Fitting a nanobody to an N-acetyltransferase domain

A surface rich in amides and charged groups is already well served by water, so a binder must replace the hydrogen bonds it displaces while covering the nonpolar side chains among them. This is the problem posed by a site of strands, loops and helix on an N-acetyltransferase domain-containing protein.

Target sequence: MQIQHQDDAQQGEFFILNDQGDRIAEFNYIWQGPEKFVANHTWVDDSLRGQGVARKLLDAAVEFARQKHVKIVPICSYVEVMFRRDKSLADVAA

Starting nanobody: EVQLVESGGGVVQPGGSLRLSCAASGSAFSELILYWYRQAAGIERELIATINHDGFTYYVDSVKGRFTISRDNSENTMYLQMNSLRAEDTGLYYCAALQFGRRGPSLYWGQGTLVTVSS

Structures and outcomes here are computed rather than measured, with each effect obtained by comparing how a model rates the predicted interfaces. Each trial alters the working design, the best nanobody so far, and is judged against it. CDR1, CDR2 and CDR3 are the nanobody's binding loops.

Trial 1 makes R103G in CDR3, and the result is expected to be a weaker binder. The arginine forms a salt bridge with target D22 and a hydrogen bond to the backbone of target Q20, whereas glycine only grazes target R23. Binder R102 also loses its backbone hydrogen bond with R23, suggesting that flexible glycine loosens the loop.

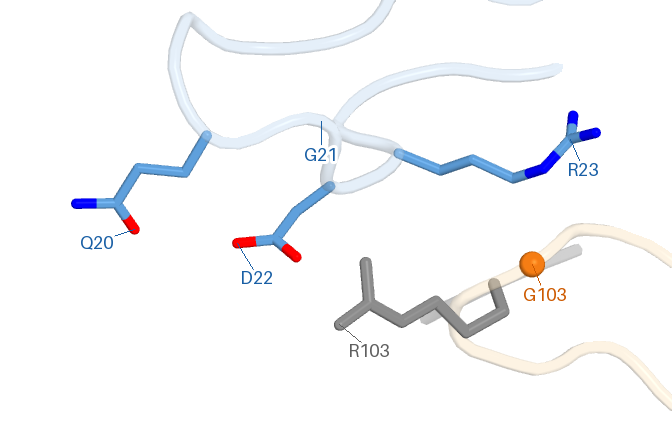
R103G beside target Q20, G21, D22 and R23, with the old side chain gray, the new residue orange and the target blue. In every panel, a dashed line is a polar contact in that particular model; only those that persist from model to model count as bonds in the text.

In trial 2, T57V/R102H also gives a weaker predicted binder. In CDR2, valine gives up a faint contact with target I75. Histidine still rests against target D22 but lacks the backbone bond to target R23, a plausible cause, although the substitutions are not tested separately.

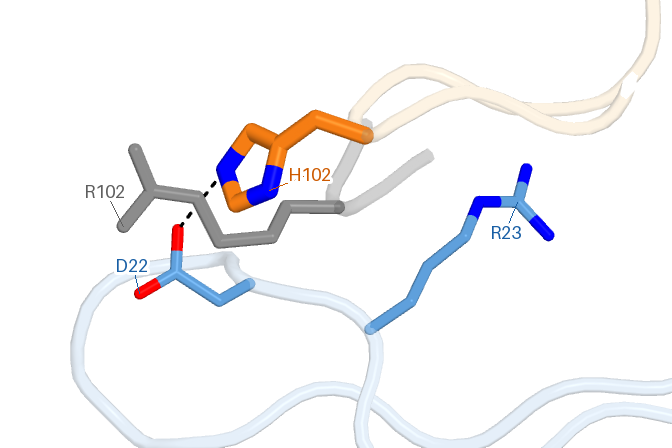
R102H with target D22 and R23.

Trial 3, Y35R/P105L, is expected to produce a far weaker binder. Beforehand, Y35 in CDR1 lies against target I30 and hydrogen-bonds to target N40, while P105 in CDR3 meets target E13. The variant cannot be placed reliably, so its contacts offer no explanation.

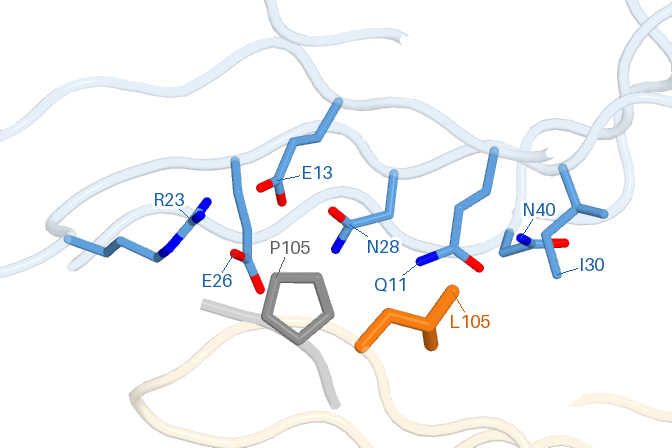
P105L among target residues including Q11, E13 and E26.

With I33V/D54E, trial 4 yields what should be a stronger binder. In CDR1, valine preserves isoleucine's contact with target N40. In CDR2, aspartate has no stable partner, but glutamate hydrogen-bonds to both the backbone and side chain of target S77. Its extra methylene probably supplies the reach, though the gain belongs to the pair. Both substitutions enter the working design.

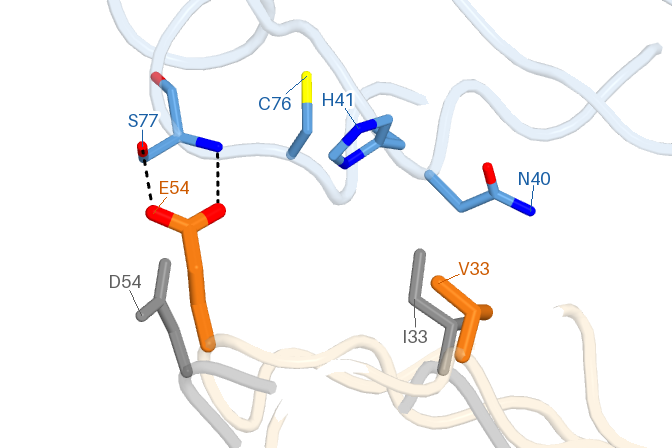
I33V/D54E with target N40, H41, C76 and S77.

Trial 5 introduces S106T in CDR3 and leaves predicted binding essentially unchanged. Neither residue makes lasting contact with the target, and the working design keeps serine.

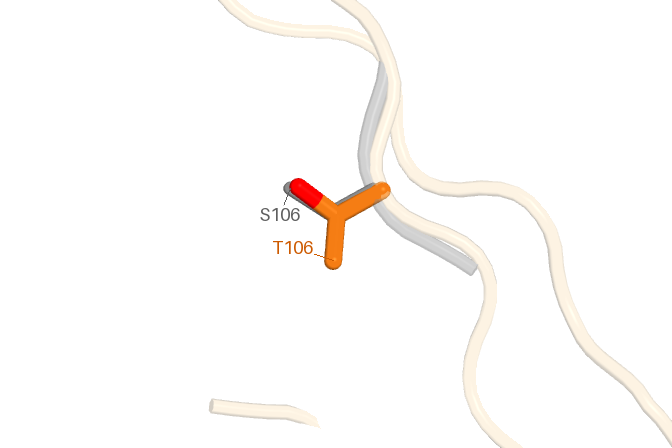
S106T, with no target residue near enough to draw.

For trial 6, N52R/P105N, the expectation is a much weaker binder. In CDR2, arginine keeps asparagine's bond to the backbone of target N40 but loses target I75, and binder E54 parts from target S77. The longer side chain may displace the loop. New hydrogen bonds from binder N105 to target E13 and E26 do not rescue the pair.

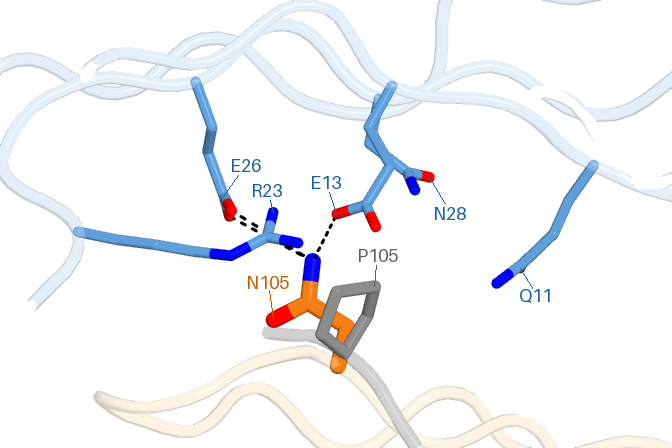
P105N with target Q11, E13, R23, E26 and N28.

Trial 7 combines Y58H/F100N and is expected to bind about as well as the working design. In CDR2, histidine loses tyrosine's contact with target V38 but hydrogen-bonds to target Q32 and touches target V73 and I75. In CDR3, asparagine trades phenylalanine's packing against target N28 and H41 for a hydrogen bond to N28 and contact with target E26. These exchanges may balance, and neither is kept.

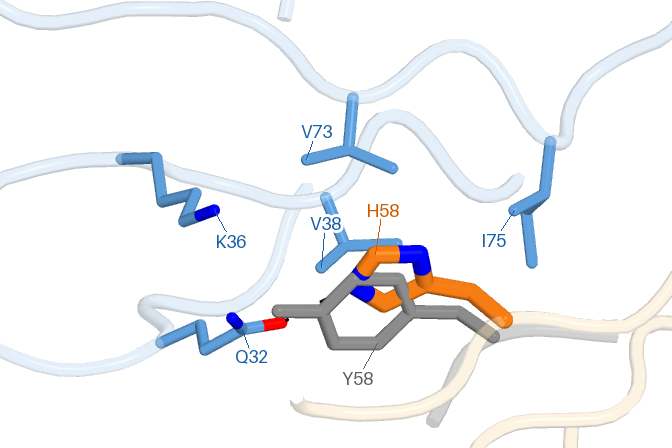
Y58H with target Q32, K36, V38, V73 and I75.

A28T/E54K, in trial 8, is expected to make a weaker binder. Position 28 in CDR1 has no stable contact either way, while lysine loses both of glutamate's bonds to target S77. Lysine's side chain cannot accept hydrogen bonds, which supports the inference that this spot suits an acceptor with sufficient reach.

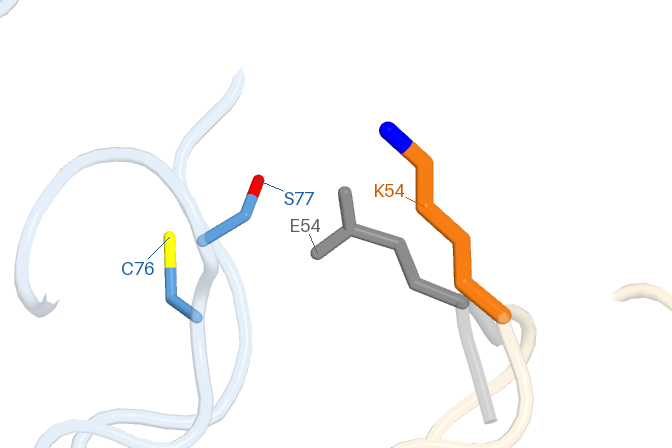
E54K beside target C76 and S77.

Trial 9 tests Y58D/L107V, giving a far weaker predicted binder. Aspartate loses tyrosine's contacts with target Q32 and V38 and sits against target V73 and I75. In CDR3, valine, like leucine, only brushes the target. The cost of stripping water from a carboxylate beside nonpolar side chains is the likelier explanation.

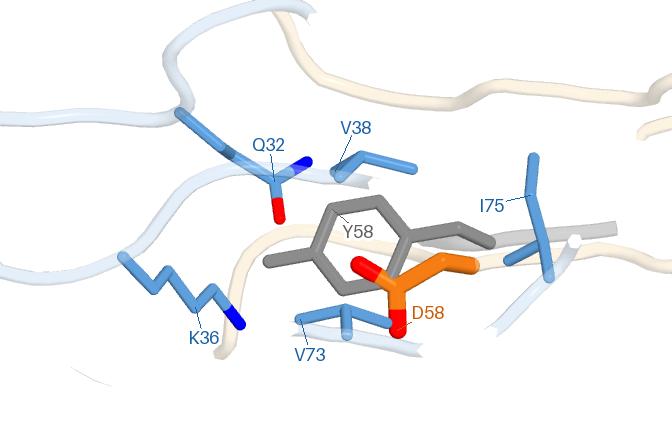
Y58D with target Q32, K36, V38, V73 and I75.

From H53R/R102N in trial 10, a weaker binder is expected. In CDR2, arginine turns a packing contact with target H41 into a hydrogen bond. Asparagine, however, loses the packing against target D22 and the backbone bond with target R23, and binder E54 loses its bond to the backbone of target S77. The losses appear to outweigh the gain.

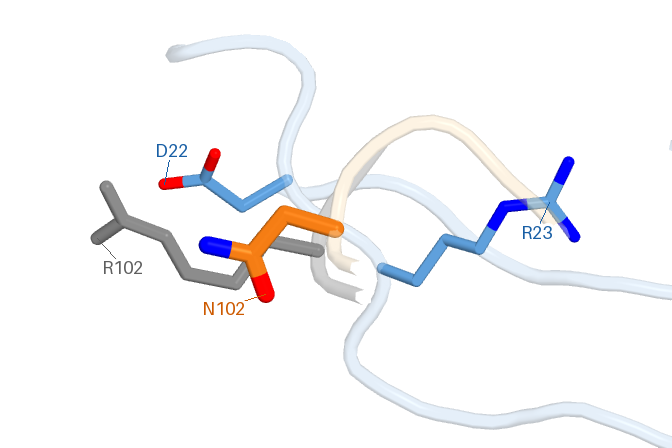
R102N beside target D22 and R23.

Trial 11 makes L107H alone and is predicted to weaken binding. Leucine skims target Q10 and Q11, whereas histidine settles against Q11 and hydrogen-bonds to it. Meanwhile, binder N52 loses its packing against target I75. An added hydrogen bond need not improve the interface as a whole.

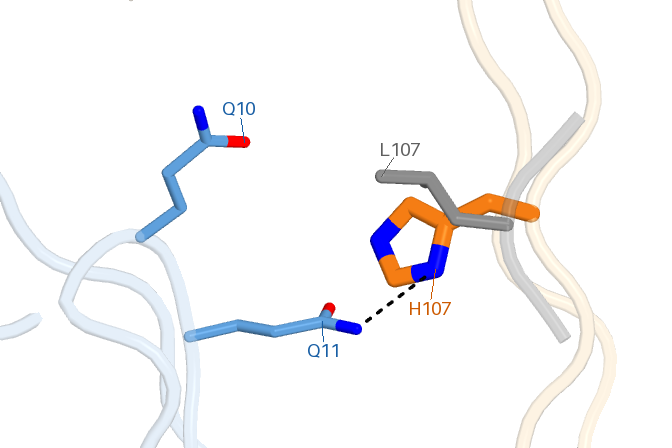
L107H near target Q10 and Q11.

The R102K/R103D variant of trial 12 is likewise expected to be a weaker binder. The arginines engage the target loop from Q20 to R23 through hydrogen bonds, packing and a salt bridge, while their replacements scarcely reach R23. Repulsion between the new aspartate and target D22 may contribute.

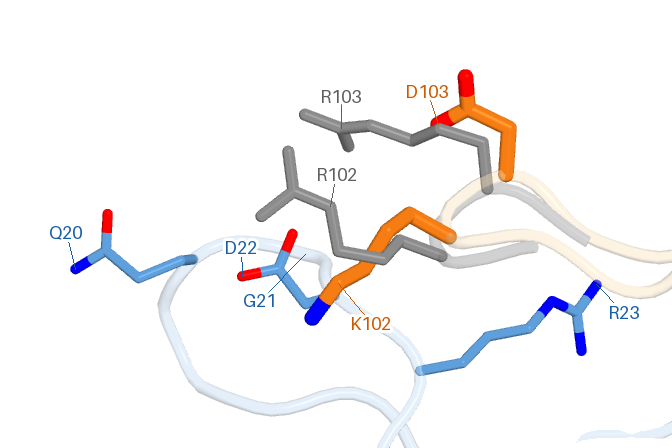
R102K/R103D with target Q20, G21, D22 and R23.

Trial 13 brings F56R/S106T, and a stronger binder is expected. In CDR2, arginine lies against target I75 and S77 just as phenylalanine does, and threonine remains without a partner. Since S106T alone is neutral in trial 5, F56R is the probable source. Arginine can pack with its hydrocarbon stem while bringing positive charge near target E80. Both substitutions are carried forward.

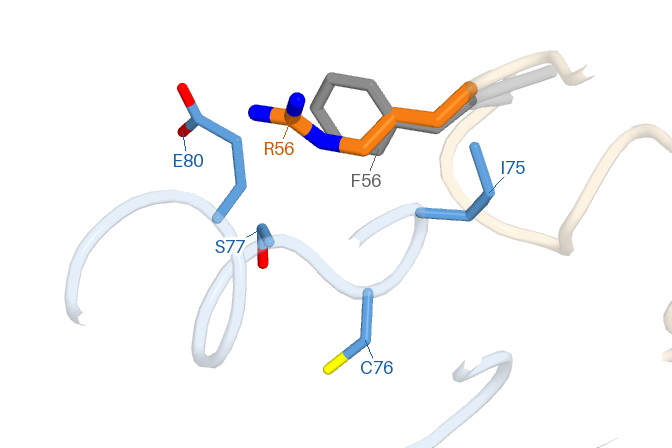
F56R with target I75, C76, S77 and E80.

In trial 14, L98T in CDR3 is expected to give a far stronger binder. Leucine makes only glancing contact with target Q11 and N28, but threonine hydrogen-bonds to Q11. Binder P105 now meets Q11 too, and binder Y37, in the framework, bonds to target Q10. A small polar side chain seems to let these amides settle against the nanobody. L98T joins the working design.

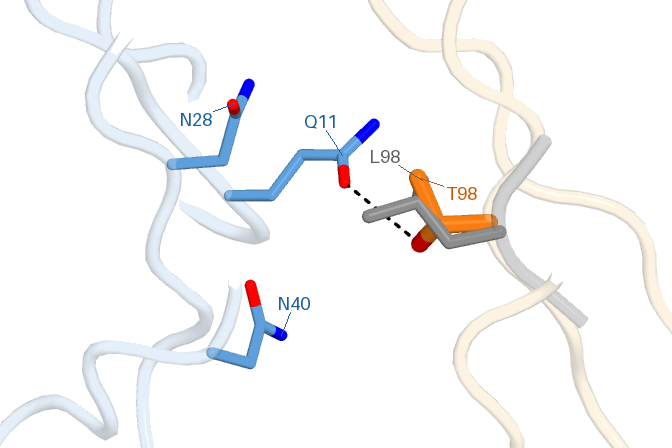
L98T with target Q11, N28 and N40.

Trial 15, Y58A, makes little difference to predicted binding and is not retained. Alanine gives up hydrogen bonds to target Q32 and K36 and most of the packing across target V38, V73 and I75. New contacts from binder T50 and N52 to I75 may compensate. Because the ring is dispensable here, the penalty in trial 9 more likely reflects added charge than lost bulk.

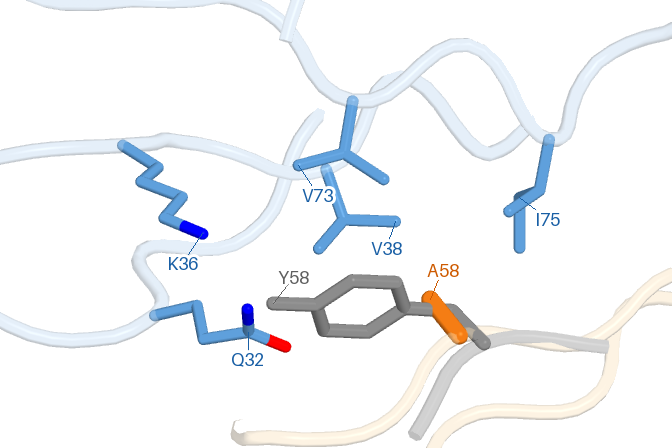
Y58A with target Q32, K36, V38, V73 and I75.

With T57A/R102Y, trial 16 is expected to be a comparable binder, so the working design stands. Position 57 stays at the fringe of target I75. Tyrosine loses the salt bridge to target D22 but keeps both the packing there and the backbone bond with target R23. The histidine, asparagine and lysine variants all lose that bond, suggesting that it matters more than the charge.

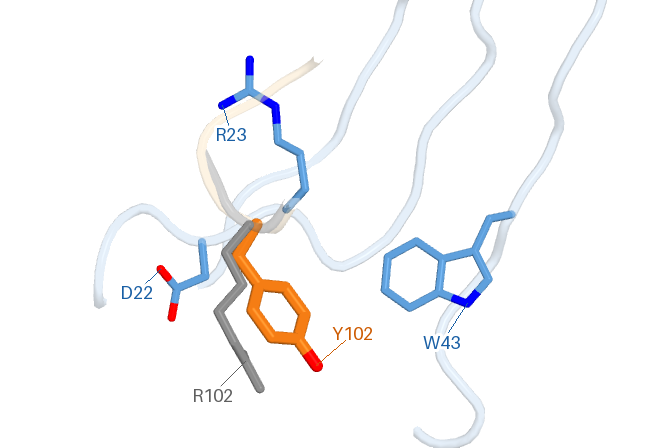
R102Y with target D22, R23 and W43.

Trial 17 introduces R56Y/G104Y, and the prediction is a weaker binder. Tyrosine at 56 still covers target I75 and S77 but lacks the bond to the I75 backbone and the contact with target E80 that arginine makes in the working design. In CDR3, replacing glycine adds contact with target Q6, while binder P105 leaves target Q11. Either substitution could be responsible.

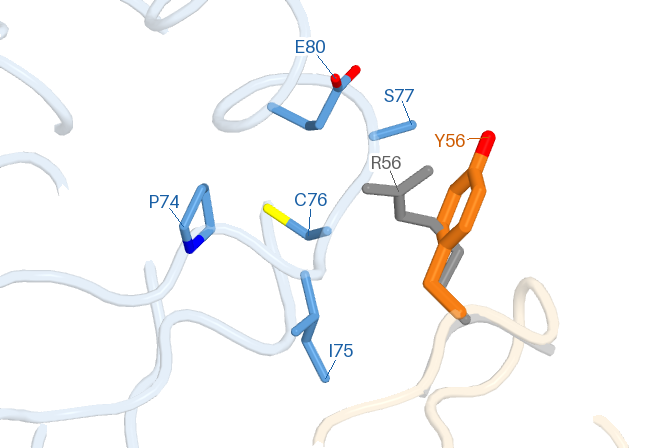
R56Y with target P74, I75, C76, S77 and E80.

E31L/Q99E, in trial 18, is expected to be neither a stronger nor a weaker binder and is set aside. These CDR1 and CDR3 positions have no persistent target contact before or after. Binder R103 regains its links to target Q20 and D22 without evident benefit.

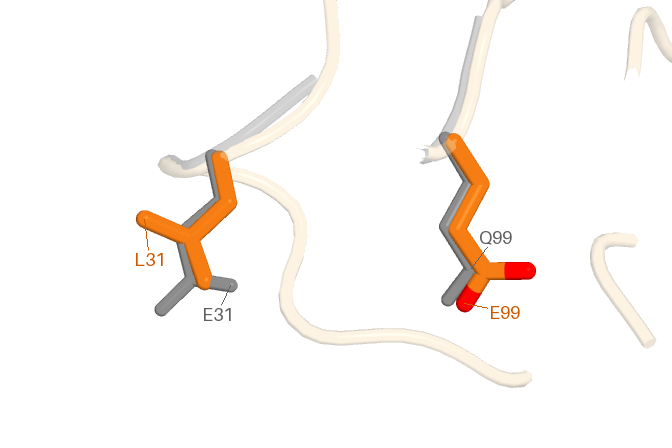
E31L/Q99E, with no target residue close enough to show.

The best design overall emerges from trial 14 and carries I33V/D54E/F56R/L98T/S106T. Its interface is predicted with confidence, and it is expected to be a far stronger binder than the starting nanobody.

Final sequence: EVQLVESGGGVVQPGGSLRLSCAASGSAFSELVLYWYRQAAGIERELIATINHEGRTYYVDSVKGRFTISRDNSENTMYLQMNSLRAEDTGLYYCAATQFGRRGPTLYWGQGTLVTVSS

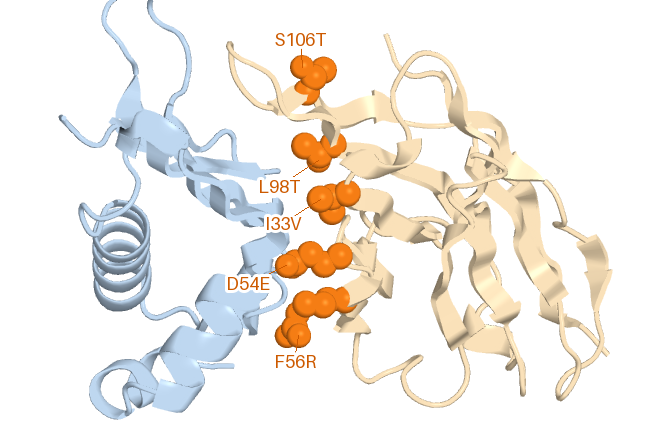
The final complex, with the target pale blue, the binder pale orange and the substituted side chains as orange spheres.

Against this target, the predictions favor a small polar residue, threonine, at binder position 98, facing target Q11. In CDR2 they favor glutamate at 54 to reach target S77 and arginine at 56 beside target I75 and E80, although each arrives with a second substitution. Binder positions 102 and 103 should preserve the backbone pairing with target R23, with arginine or tyrosine at 102 and arginine at 103. Binder Y35, N52 and P105, which meet target N40, I75 and E13 respectively, are best retained, though the evidence comes only from paired substitutions.

Binder position 58 tolerates tyrosine, histidine or alanine. The predictions argue against aspartate there, lysine at 54, glycine or aspartate at 103 and histidine at 107, and more generally against gaining a hydrogen bond at the expense of the contacts that seat CDR2 and CDR3.